# Antibody substitutions at the surface of an ArsR family regulator

The starting design is an antibody Fv modelled against an ArsR family transcriptional regulator from Alteraurantiacibacter.

Target sequence: MNESLDPKLDQAFAALSDPTRRAILRQLARGEASVGEIALHHPISQPAISRHLKVLEEAGLVETVRSAQARPRRLRPDGMVRAQRFLDEMAAYWPDRFDRLGQFLEQERDHK

Starting design: VH: QVQLQQSGAELVKPGASVKLSCKASGYTDTDYGDYWVKQRPGQGLEWIGEIVTDFGITNFNEKFKSKATLTVDKSSSTAYMQLSSLTSEDSAVYYCTRDLEKVYWGQGTLVTVSA VL: DIQMTQSPASLSVSVGETVTITCRASENINYDLAWYQQKQGKSPQLLVYAAKKLADGVPSRFSGSGSGTQYSLKINSLQSEDFGSYYCQHHDEDPWTFGGGTKLEIK

Predicted structure:
Amino acid sequence: MNESLDPKLDQAFAALSDPTRRAILRQLARGEASVGEIALHHPISQPAISRHLKVLEEAGLVETVRSAQARPRRLRPDGMVRAQRFLDEMAAYWPDRFDRLGQFLEQERDHK
Amino acid sequence: QVQLQQSGAELVKPGASVKLSCKASGYTDTDYGDYWVKQRPGQGLEWIGEIVTDFGITNFNEKFKSKATLTVDKSSSTAYMQLSSLTSEDSAVYYCTRDLEKVYWGQGTLVTVSA
Amino acid sequence: DIQMTQSPASLSVSVGETVTITCRASENINYDLAWYQQKQGKSPQLLVYAAKKLADGVPSRFSGSGSGTQYSLKINSLQSEDFGSYYCQHHDEDPWTFGGGTKLEIK
């Protein structure tokens, strides 16, 4: 495999690019839930909810708690690390955007 | 209107293989999941397995893992199930489904395994 | 695997009667249950999802209830088009097993 390729990074962003999956992630940020509990709050079929959860699990963003009753899904604690690391790298290439804002805010404080 | 059209009835001999098809029309989405269901005459429904176009995810009922192979041709919006090493217990109607805004069902394909 | 035990296996009833079909899961599936109707010679059609939500176009005489391991489908004031077979199915984990079915016949 080419060293510049990162299929797990591709999976993470592909998983995040769907509004239903983002809504599911927001729900799971508030607490773990079973497939049925998630389906109660979404206007799509249970198989479609299951599909979205499997995509999120394959991307490493969600996991199933198999030792708990009803096998709830929850956010993986480290699920966002790969995507966050990439975004942090990109922010380093655009330091002047953040530096300009910071310099502007410091100028506003200093000139007051 | 979304429709799933399954391939025609099959009459096959024990030990053979058969490949069933399920073609979707009436929509343009390329991200979906399909699952397949077996129904023997006068009997209930059994979930065989699924294929999800996202990341190529497949999952099987362990009972069917060595019996069924699932594939999808996204360009033609067609799902396939191959059944191998057929026995009389494989004689059934096989349904495909597709999970879009709701779950759509094909009309079923009758497979008859007869010596 | 999670097994679904559905009862009764068959039922003879008249138009206008109220029918209740039950489904028990071998493990807690917490609303992760669908009900399907299958008329003779036809593919199954979704009636209820998430244990209690009606699918689009399903008459209000159908209702689903339950939680945990115990679930029910109720048909009030049964109509002639309601005869056929009914199945529960869970989607909690693979495999997505079905109940054994309930055949609803005209008395």
């Amino acid at each position: 495999m080419n060293e510049s390729l990162d299929p797990k990074l591709d999976q993470a962003f592909a998983a995040l690019s769907d509004p239903t999956r983002r809504a599911i992630l927001r729900q799971l940020a508030r607490g773990e839930a079973s497939v049925g509990e998630i389906a109660l709050h979404h206007p799509i079929s249970q198989p479609a909810i299951s599909r979205h959860l499997k995509v999120l699990e394959e991307a490493g963003l969600v996991e199933t708690v198999r030792s708990a009753q009803a096998r709830p899904r929850r956010l993986r604690p480290d699920g966002m690390v790969r995507a966050q690391r990439f975004l942090d790298e990109m922010a380093a290439y655009w330091p002047d955007r953040f530096d300009r804002l910071g310099q502007f805010l410091e100028q506003e404080r200093d000139h007051k | 209107q979304v429709q799933l059209q399954q391939s025609g009835a099959e009459l096959v001999k024990p030990g053979a293989s058969v490949k069933l098809s399920c073609k979707a029309s009436g929509y343009t989405d390329t991200d979906y999941g399909d699952y397949w269901v077996k129904q023997r005459p006068g009997q209930g429904l059994e979930w065989i397995g699924e294929i999800v176009t996202d990341f190529g995810i497949t999952n099987f009922n362990e009972k069917f893992k060595s019996k069924a192979t699932l594939t999808v041709d996204k360009s033609s919006s067609t799902a396939y199930m191959q059944l191998s090493s057929l026995t009389s217990e494989d004689s059934a109607v096989y349904y495909c489904t597709r999970d879009l805004e709701k779950v759509y069902w094909g009309q079923g394909t009758l497979v008859t395994v007869s010596a | 695997d999670i097994q679904m035990t559905q009862s009764p296996a068959s039922l003879s009833v008249s138009v206008g009667e109220t029918v209740t079909i039950t489904c028990r899961a071998s493990e807690n599936i917490n609303y992760d249950l669908a009900w399907y109707q299958q008329k003779q010679g036809k593919s199954p059609q979704l009636l209820v999802y998430a244990a209690k939500k009606l699918a689009d176009g399903v008459p209000s005489r159908f209702s689903g209830s339950g939680s945990g391991t115990q679930y029910s489908l109720k048909i009030n004031s049964l109509q002639s088009e309601d005869f056929g077979s009914y199945y529960c199915q869970h989607h909690d984990e693979d495999p997505w097993t079905f109940g054994g079915g309930t055949k609803l016949e005209i008395k």

Residues are numbered sequentially along each chain, without an antibody numbering scheme. VH lies against the target helix bearing Arg51, Lys54 and Val55. VL covers target Ser34 to Leu40 and extends acidic side chains toward target Arg66 and Arg71. The chains meet around target Gln46 and Pro47.

All structures and binding outcomes here come from computation, and none has been measured. Each variant is compared with the parent sequence, meaning the best design up to that point.

## Variant 1

What follows from changing VL His91 to Gly and VL Glu93 to Ser?

Prediction: Predicted binding is essentially unchanged, so the parent sequence stays. Gly91 gives up the histidine's contact with target Pro47 and its hydrogen bond to Ser50. Ser93 still touches target Arg71 but forms no salt bridge with it or Arg66. New hydrogen bonds from VL Asn28 and Asp32 may compensate.

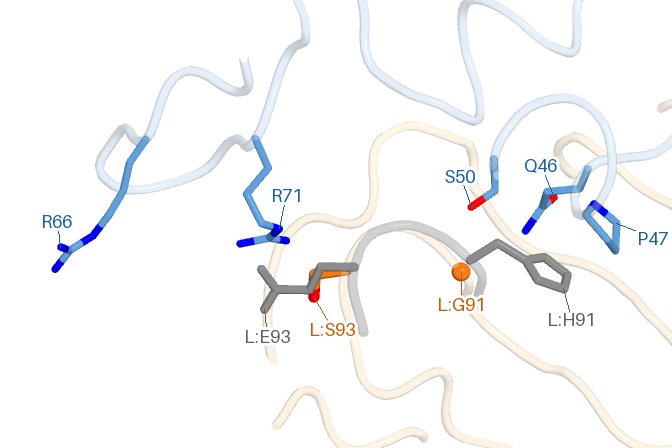
VL His91 to Gly and Glu93 to Ser near target Gln46, Pro47, Ser50, Arg66 and Arg71, with old side chains gray, new ones orange and target residues blue. Throughout, dashed lines are the polar contacts of just the one model drawn; the text follows the consensus of the predictions, so the two can differ.

## Variant 2

How does the design respond to VL Asn30 to Ser with VL His91 to Asn?

Prediction: Predicted affinity increases, and both substitutions enter the parent sequence. Ser30 keeps the backbone hydrogen bond to target Ser34 while releasing Glu37 and Ala70. Asn91 loses target Pro47 and Ser50 but hydrogen-bonds to both the backbone and side chain of Gln46. A compact amide may suit that glutamine, though neither substitution is tested alone.

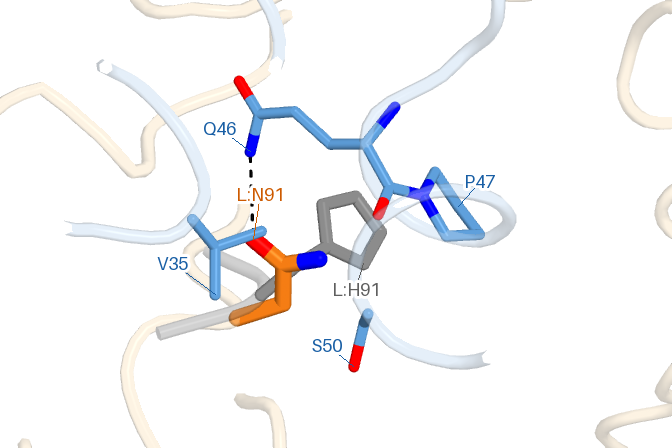
VL His91 to Asn beside target Val35, Gln46, Pro47 and Ser50.

## Variant 3

What happens when VH Phe55 and VL Ala50 both become Leu?

Prediction: This is a far poorer predicted binder and is dropped. In the parent sequence, Phe55 rests against target Gln11, Ala14, Val55 and Glu58, while Ala50 fits beside Gly36 and Leu40. Leucine might underfill the first site or crowd the second, but the variant cannot be placed reliably enough to tell.

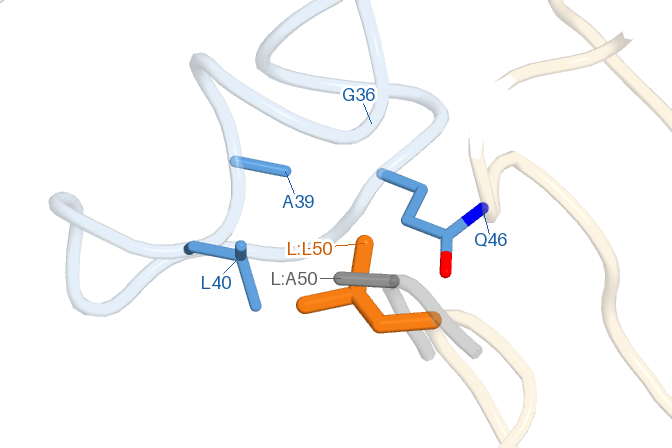
VL Ala50 to Leu near target Gly36, Ala39, Leu40 and Gln46.

## Variant 4

What is the effect of VH Phe55 to Gln with VL Ser30 to Gly?

Prediction: Predicted binding is sharply reduced, and the parent sequence stands. Again no dependable binding arrangement emerges. Glycine could in principle keep Ser30's backbone bond to target Ser34, whereas glutamine lacks the broad nonpolar face of Phe55. Both variants replacing this ring fare badly, suggesting that it matters, although each carries another substitution.

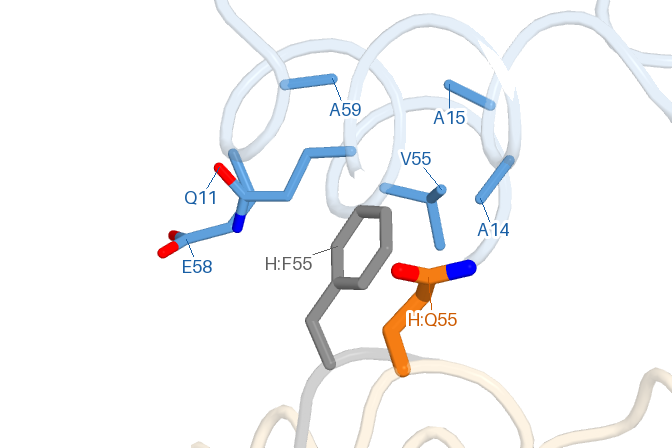
VH Phe55 to Gln among target Gln11, Ala14, Ala15, Val55, Glu58 and Ala59.

## Variant 5

How do VL Asp92 to Gln and VL Asp94 to Glu affect the complex?

Prediction: Predicted affinity holds about level, and neither is kept. Gln92 lies against target Ala70 and Arg71, without the aspartate's salt bridges to Arg71 and Arg73. Glu94 preserves the salt bridge to target Lys54, so either acid seems able to reach it.

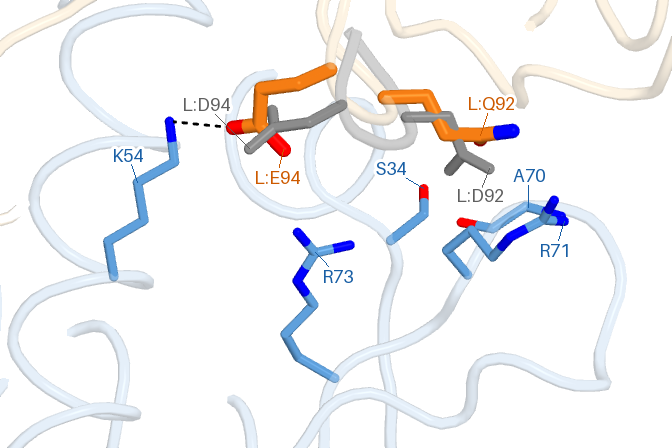
VL Asp92 to Gln and Asp94 to Glu with target Ser34, Lys54, Ala70, Arg71 and Arg73.

## Variant 6

What comes of changing VH Asp54 and VH Val103 to Leu?

Prediction: The pair is expected to help and is carried forward. Leu54 stays against target Val55 but surrenders the salt bridge to Arg21. VH Asp31 now pairs with target Arg21 and Arg51, despite lying near the like-charged Asp18. Leu103 contacts target Pro47, as valine did. Plausibly, the leucines suit these nonpolar neighbours while Asp31 takes over the charge pairing.

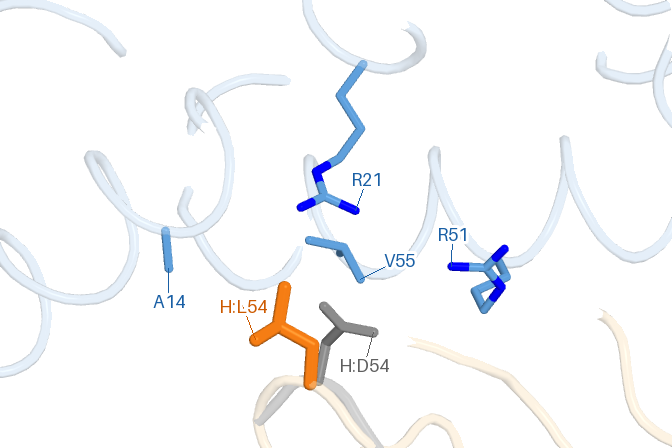
VH Asp54 to Leu near target Ala14, Arg21, Arg51 and Val55.

## Variant 7

How does VH Tyr35 to Met fare alongside VL Asp94 to Pro?

Prediction: Predicted affinity decreases, so both are discarded. Tyr35 lies against target Pro47 and Asp94 pairs with Lys54, but neither replacement keeps a lasting contact. Losing the ring against proline, the acid beside lysine, or both could be responsible.

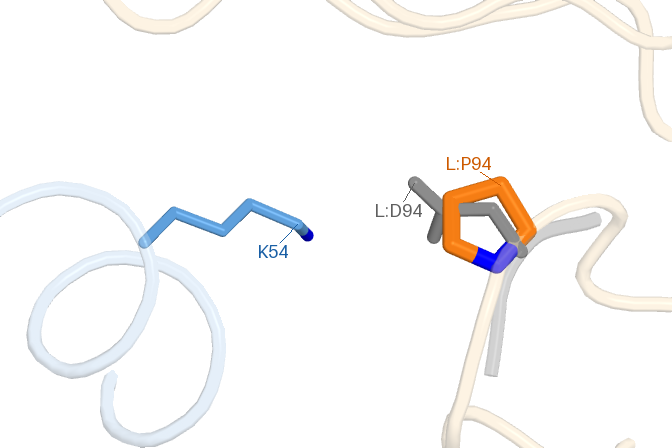
VL Asp94 to Pro beside target Lys54.

## Variant 8

What results from VH Asp31 to Gly with VL Tyr49 to Gln?

Prediction: These substitutions are predicted to destabilize the complex greatly and are set aside. Gly31 forfeits the salt bridges to target Arg21 and Arg51. At framework position 49, glutamine hydrogen-bonds to the backbone of target Ile44 and Gln46, where the tyrosine ring rested. The new bonds apparently cannot offset the lost charge pairing and aromatic surface.

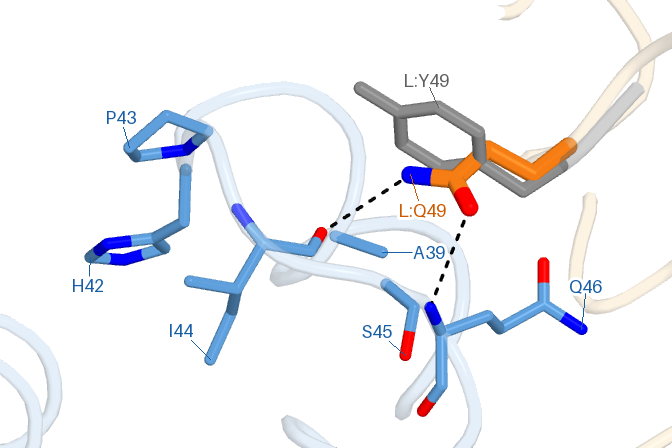
VL Tyr49 to Gln along target Ala39 and His42 to Gln46.

## Variant 9

What does VH Ile57 to Lys do together with VL Asp92 to Gly?

Prediction: Predicted binding is about unchanged, leaving the parent sequence in place. Lys57 trades nonpolar contact with target Lys54, Val55 and Glu58 for a salt bridge to Glu58. Gly92 loses target Arg71 but retains the hydrogen bond to Arg73, which uses the binder's backbone. Gains and losses may cancel.

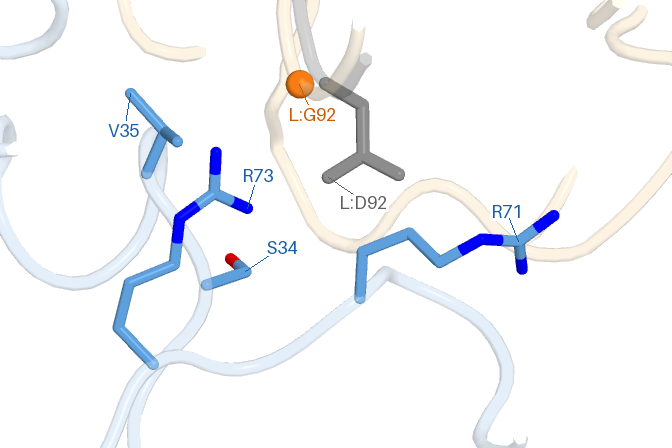
VL Asp92 to Gly near target Ser34, Val35, Arg71 and Arg73.

## Variant 10

Where do VL Lys53 to Tyr and VL Asp92 to Met leave the design?

Prediction: It is a comparable predicted binder, and the parent sequence is retained. Tyr53 touches target Leu40 and hydrogen-bonds to its backbone, just as lysine does. Met92 exchanges the salt bridge to target Arg71 for added contact with Ala70. With Gln, Gly and Met all tolerated, the charge at VL 92 appears dispensable.

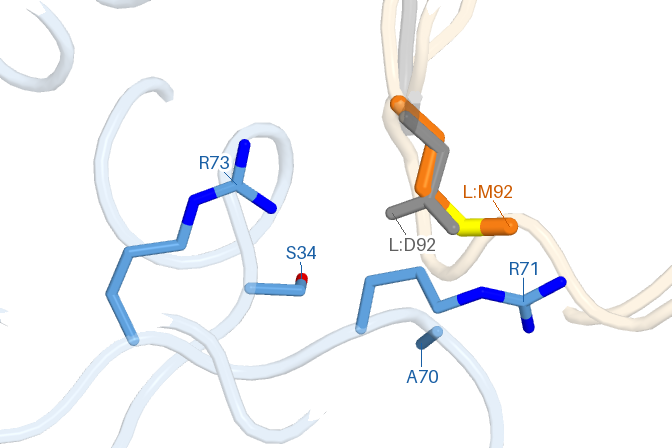
VL Asp92 to Met with target Ser34, Ala70, Arg71 and Arg73.

## Variant 11

What happens with VL Ser30 to Tyr and VL Tyr31 to Leu?

Prediction: This pair is expected to hurt and is not adopted. Tyr30 keeps the backbone bond to target Ser34 and spreads over Gln69 and Ala70. Leu31 touches target Gly36 but loses Glu37. The added bulk may fit poorly, but the contacts offer no clear explanation.

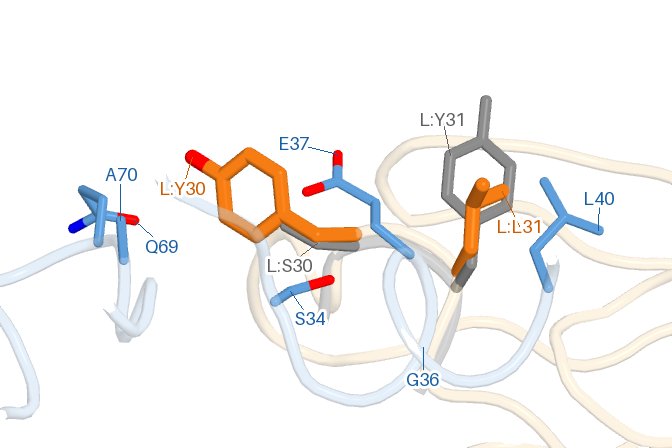
VL Ser30 to Tyr and Tyr31 to Leu near target Ser34, Gly36, Glu37, Leu40, Gln69 and Ala70.

## Variant 12

How does the complex respond to VH Asp99 to Asn with VL Trp96 to Lys?

Prediction: Predicted binding is reduced, and the parent sequence stays. Asn99 hydrogen-bonds to target Pro47 and Arg51 but lacks the aspartate's salt bridge to Arg51. Lys96 removes a ring from target Pro47 and puts positive charge near Lys54. Both substitutions probably match this basic helix less well.

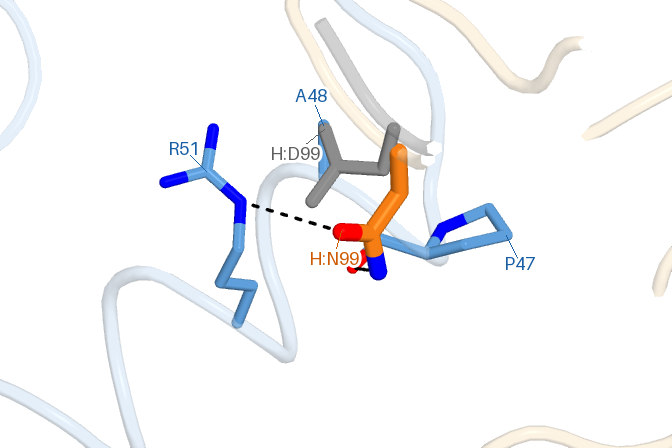
VH Asp99 to Asn beside target Pro47, Ala48 and Arg51.

## Variant 13

What follows from VH Leu54 to Asp with VL Asn91 to His?

Prediction: The variant is a poorer predicted binder and is dropped. Both positions revert to their starting residues. Asp54 regains salt bridges to target Arg21 and Arg51 while VH Asp31 loses them. His91 touches target Gln46 and Pro47 without the asparagine's hydrogen bonds. This supports Leu54, Asn91 or both, without separating them.

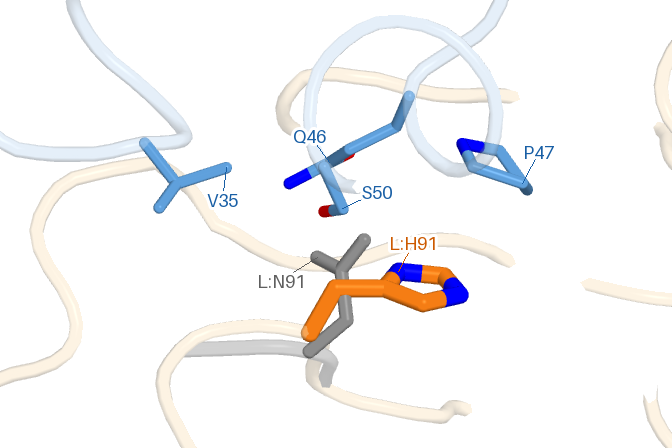
VL Asn91 to His near target Val35, Gln46, Pro47 and Ser50.

## Variant 14

What is the effect of VL Ala51 to Leu with VL Glu93 to Met?

Prediction: Predicted affinity decreases, and neither is kept. Ala51 only grazes target Gln46, and Leu51 finds no consistent partner. Met93 touches target Arg71 but loses the salt bridges to it and Arg66. Since Ser93 loses these without a net penalty in variant 1, charge alone is an uncertain explanation, and the bulk of Leu51 may contribute.

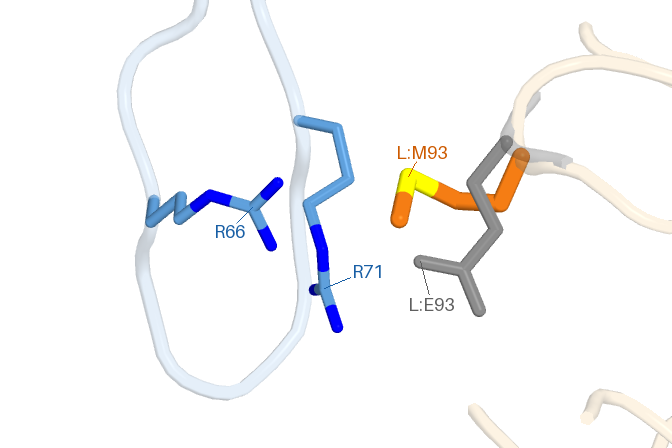
VL Glu93 to Met beside target Arg66 and Arg71.

## Variant 15

How do VL Tyr31 to Arg and VL Asp32 to Ser affect the design?

Prediction: Predicted binding is improved, and both join the parent sequence. Arg31 only brushes target Gly36 and Glu37, where tyrosine sat closely, and forms no salt bridge. Ser32 loses target Val35, keeps a hydrogen bond to the Gly36 backbone and bonds to Gln46 through its own backbone. VL Tyr49 gains contact with target Ala39 and Ser45. A small, neutral residue at 32 may let this region settle better, though its share is not isolated.

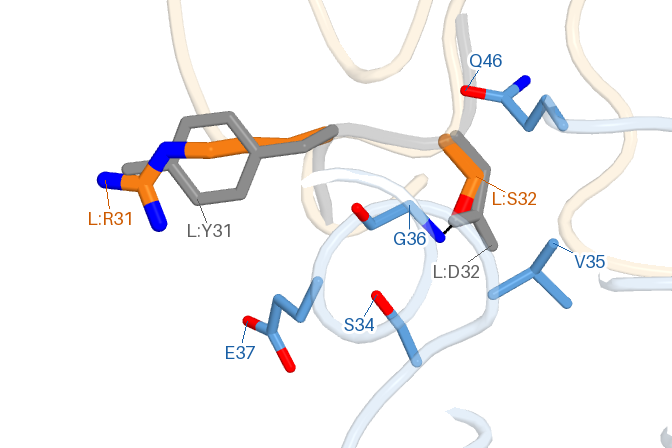
VL Tyr31 to Arg and Asp32 to Ser near target Ser34 to Glu37 and Gln46.

## The resulting design

Variant 15 is the best overall, a far better predicted binder than the start, with a confidently modelled interface. It carries VH Leu54 and Leu103, and VL Ser30, Arg31, Ser32 and Asn91.

Final design: VH: QVQLQQSGAELVKPGASVKLSCKASGYTDTDYGDYWVKQRPGQGLEWIGEIVTLFGITNFNEKFKSKATLTVDKSSSTAYMQLSSLTSEDSAVYYCTRDLEKLYWGQGTLVTVSA VL: DIQMTQSPASLSVSVGETVTITCRASENISRSLAWYQQKQGKSPQLLVYAAKKLADGVPSRFSGSGSGTQYSLKINSLQSEDFGSYYCQHNDEDPWTFGGGTKLEIK

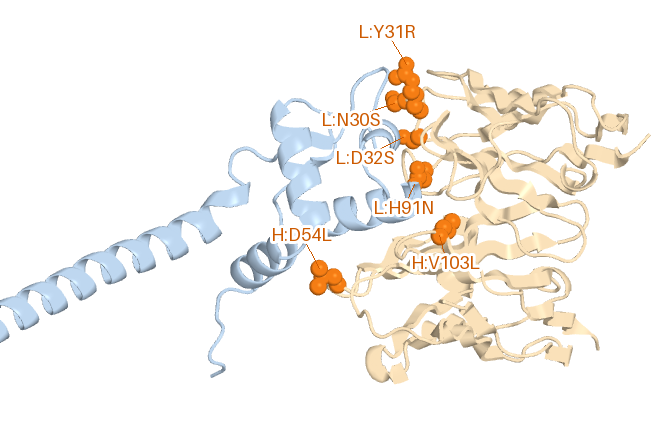
The whole final complex, with the target pale blue, the binder pale orange and side chains that differ from the start as orange spheres.

## What this target wants

These preferences are inferred from paired substitutions. The predictions favor an aromatic ring at VH 55 against target Ala14 and Val55, with leucine at VH 54. They also favor rings at VH 35 and VL 96 around target Pro47, with VH Leu103 alongside, and at VL 49 along target Ile44 to Gln46.

Acids are favored at VH 31 and 99 for target Arg21 and Arg51, and at VL 94 for target Lys54. Near target Ser34, Gly36 and Gln46, compact polar residues fare best: VL Ser30, Ser32 and Asn91. VL 92 tolerates varied side chains, and VL 53 and VH 57 each accept an alternative.

The predictions argue against removing those rings or acids, placing positive charge near target Lys54, or adding bulk at VL 30, 50 and 51.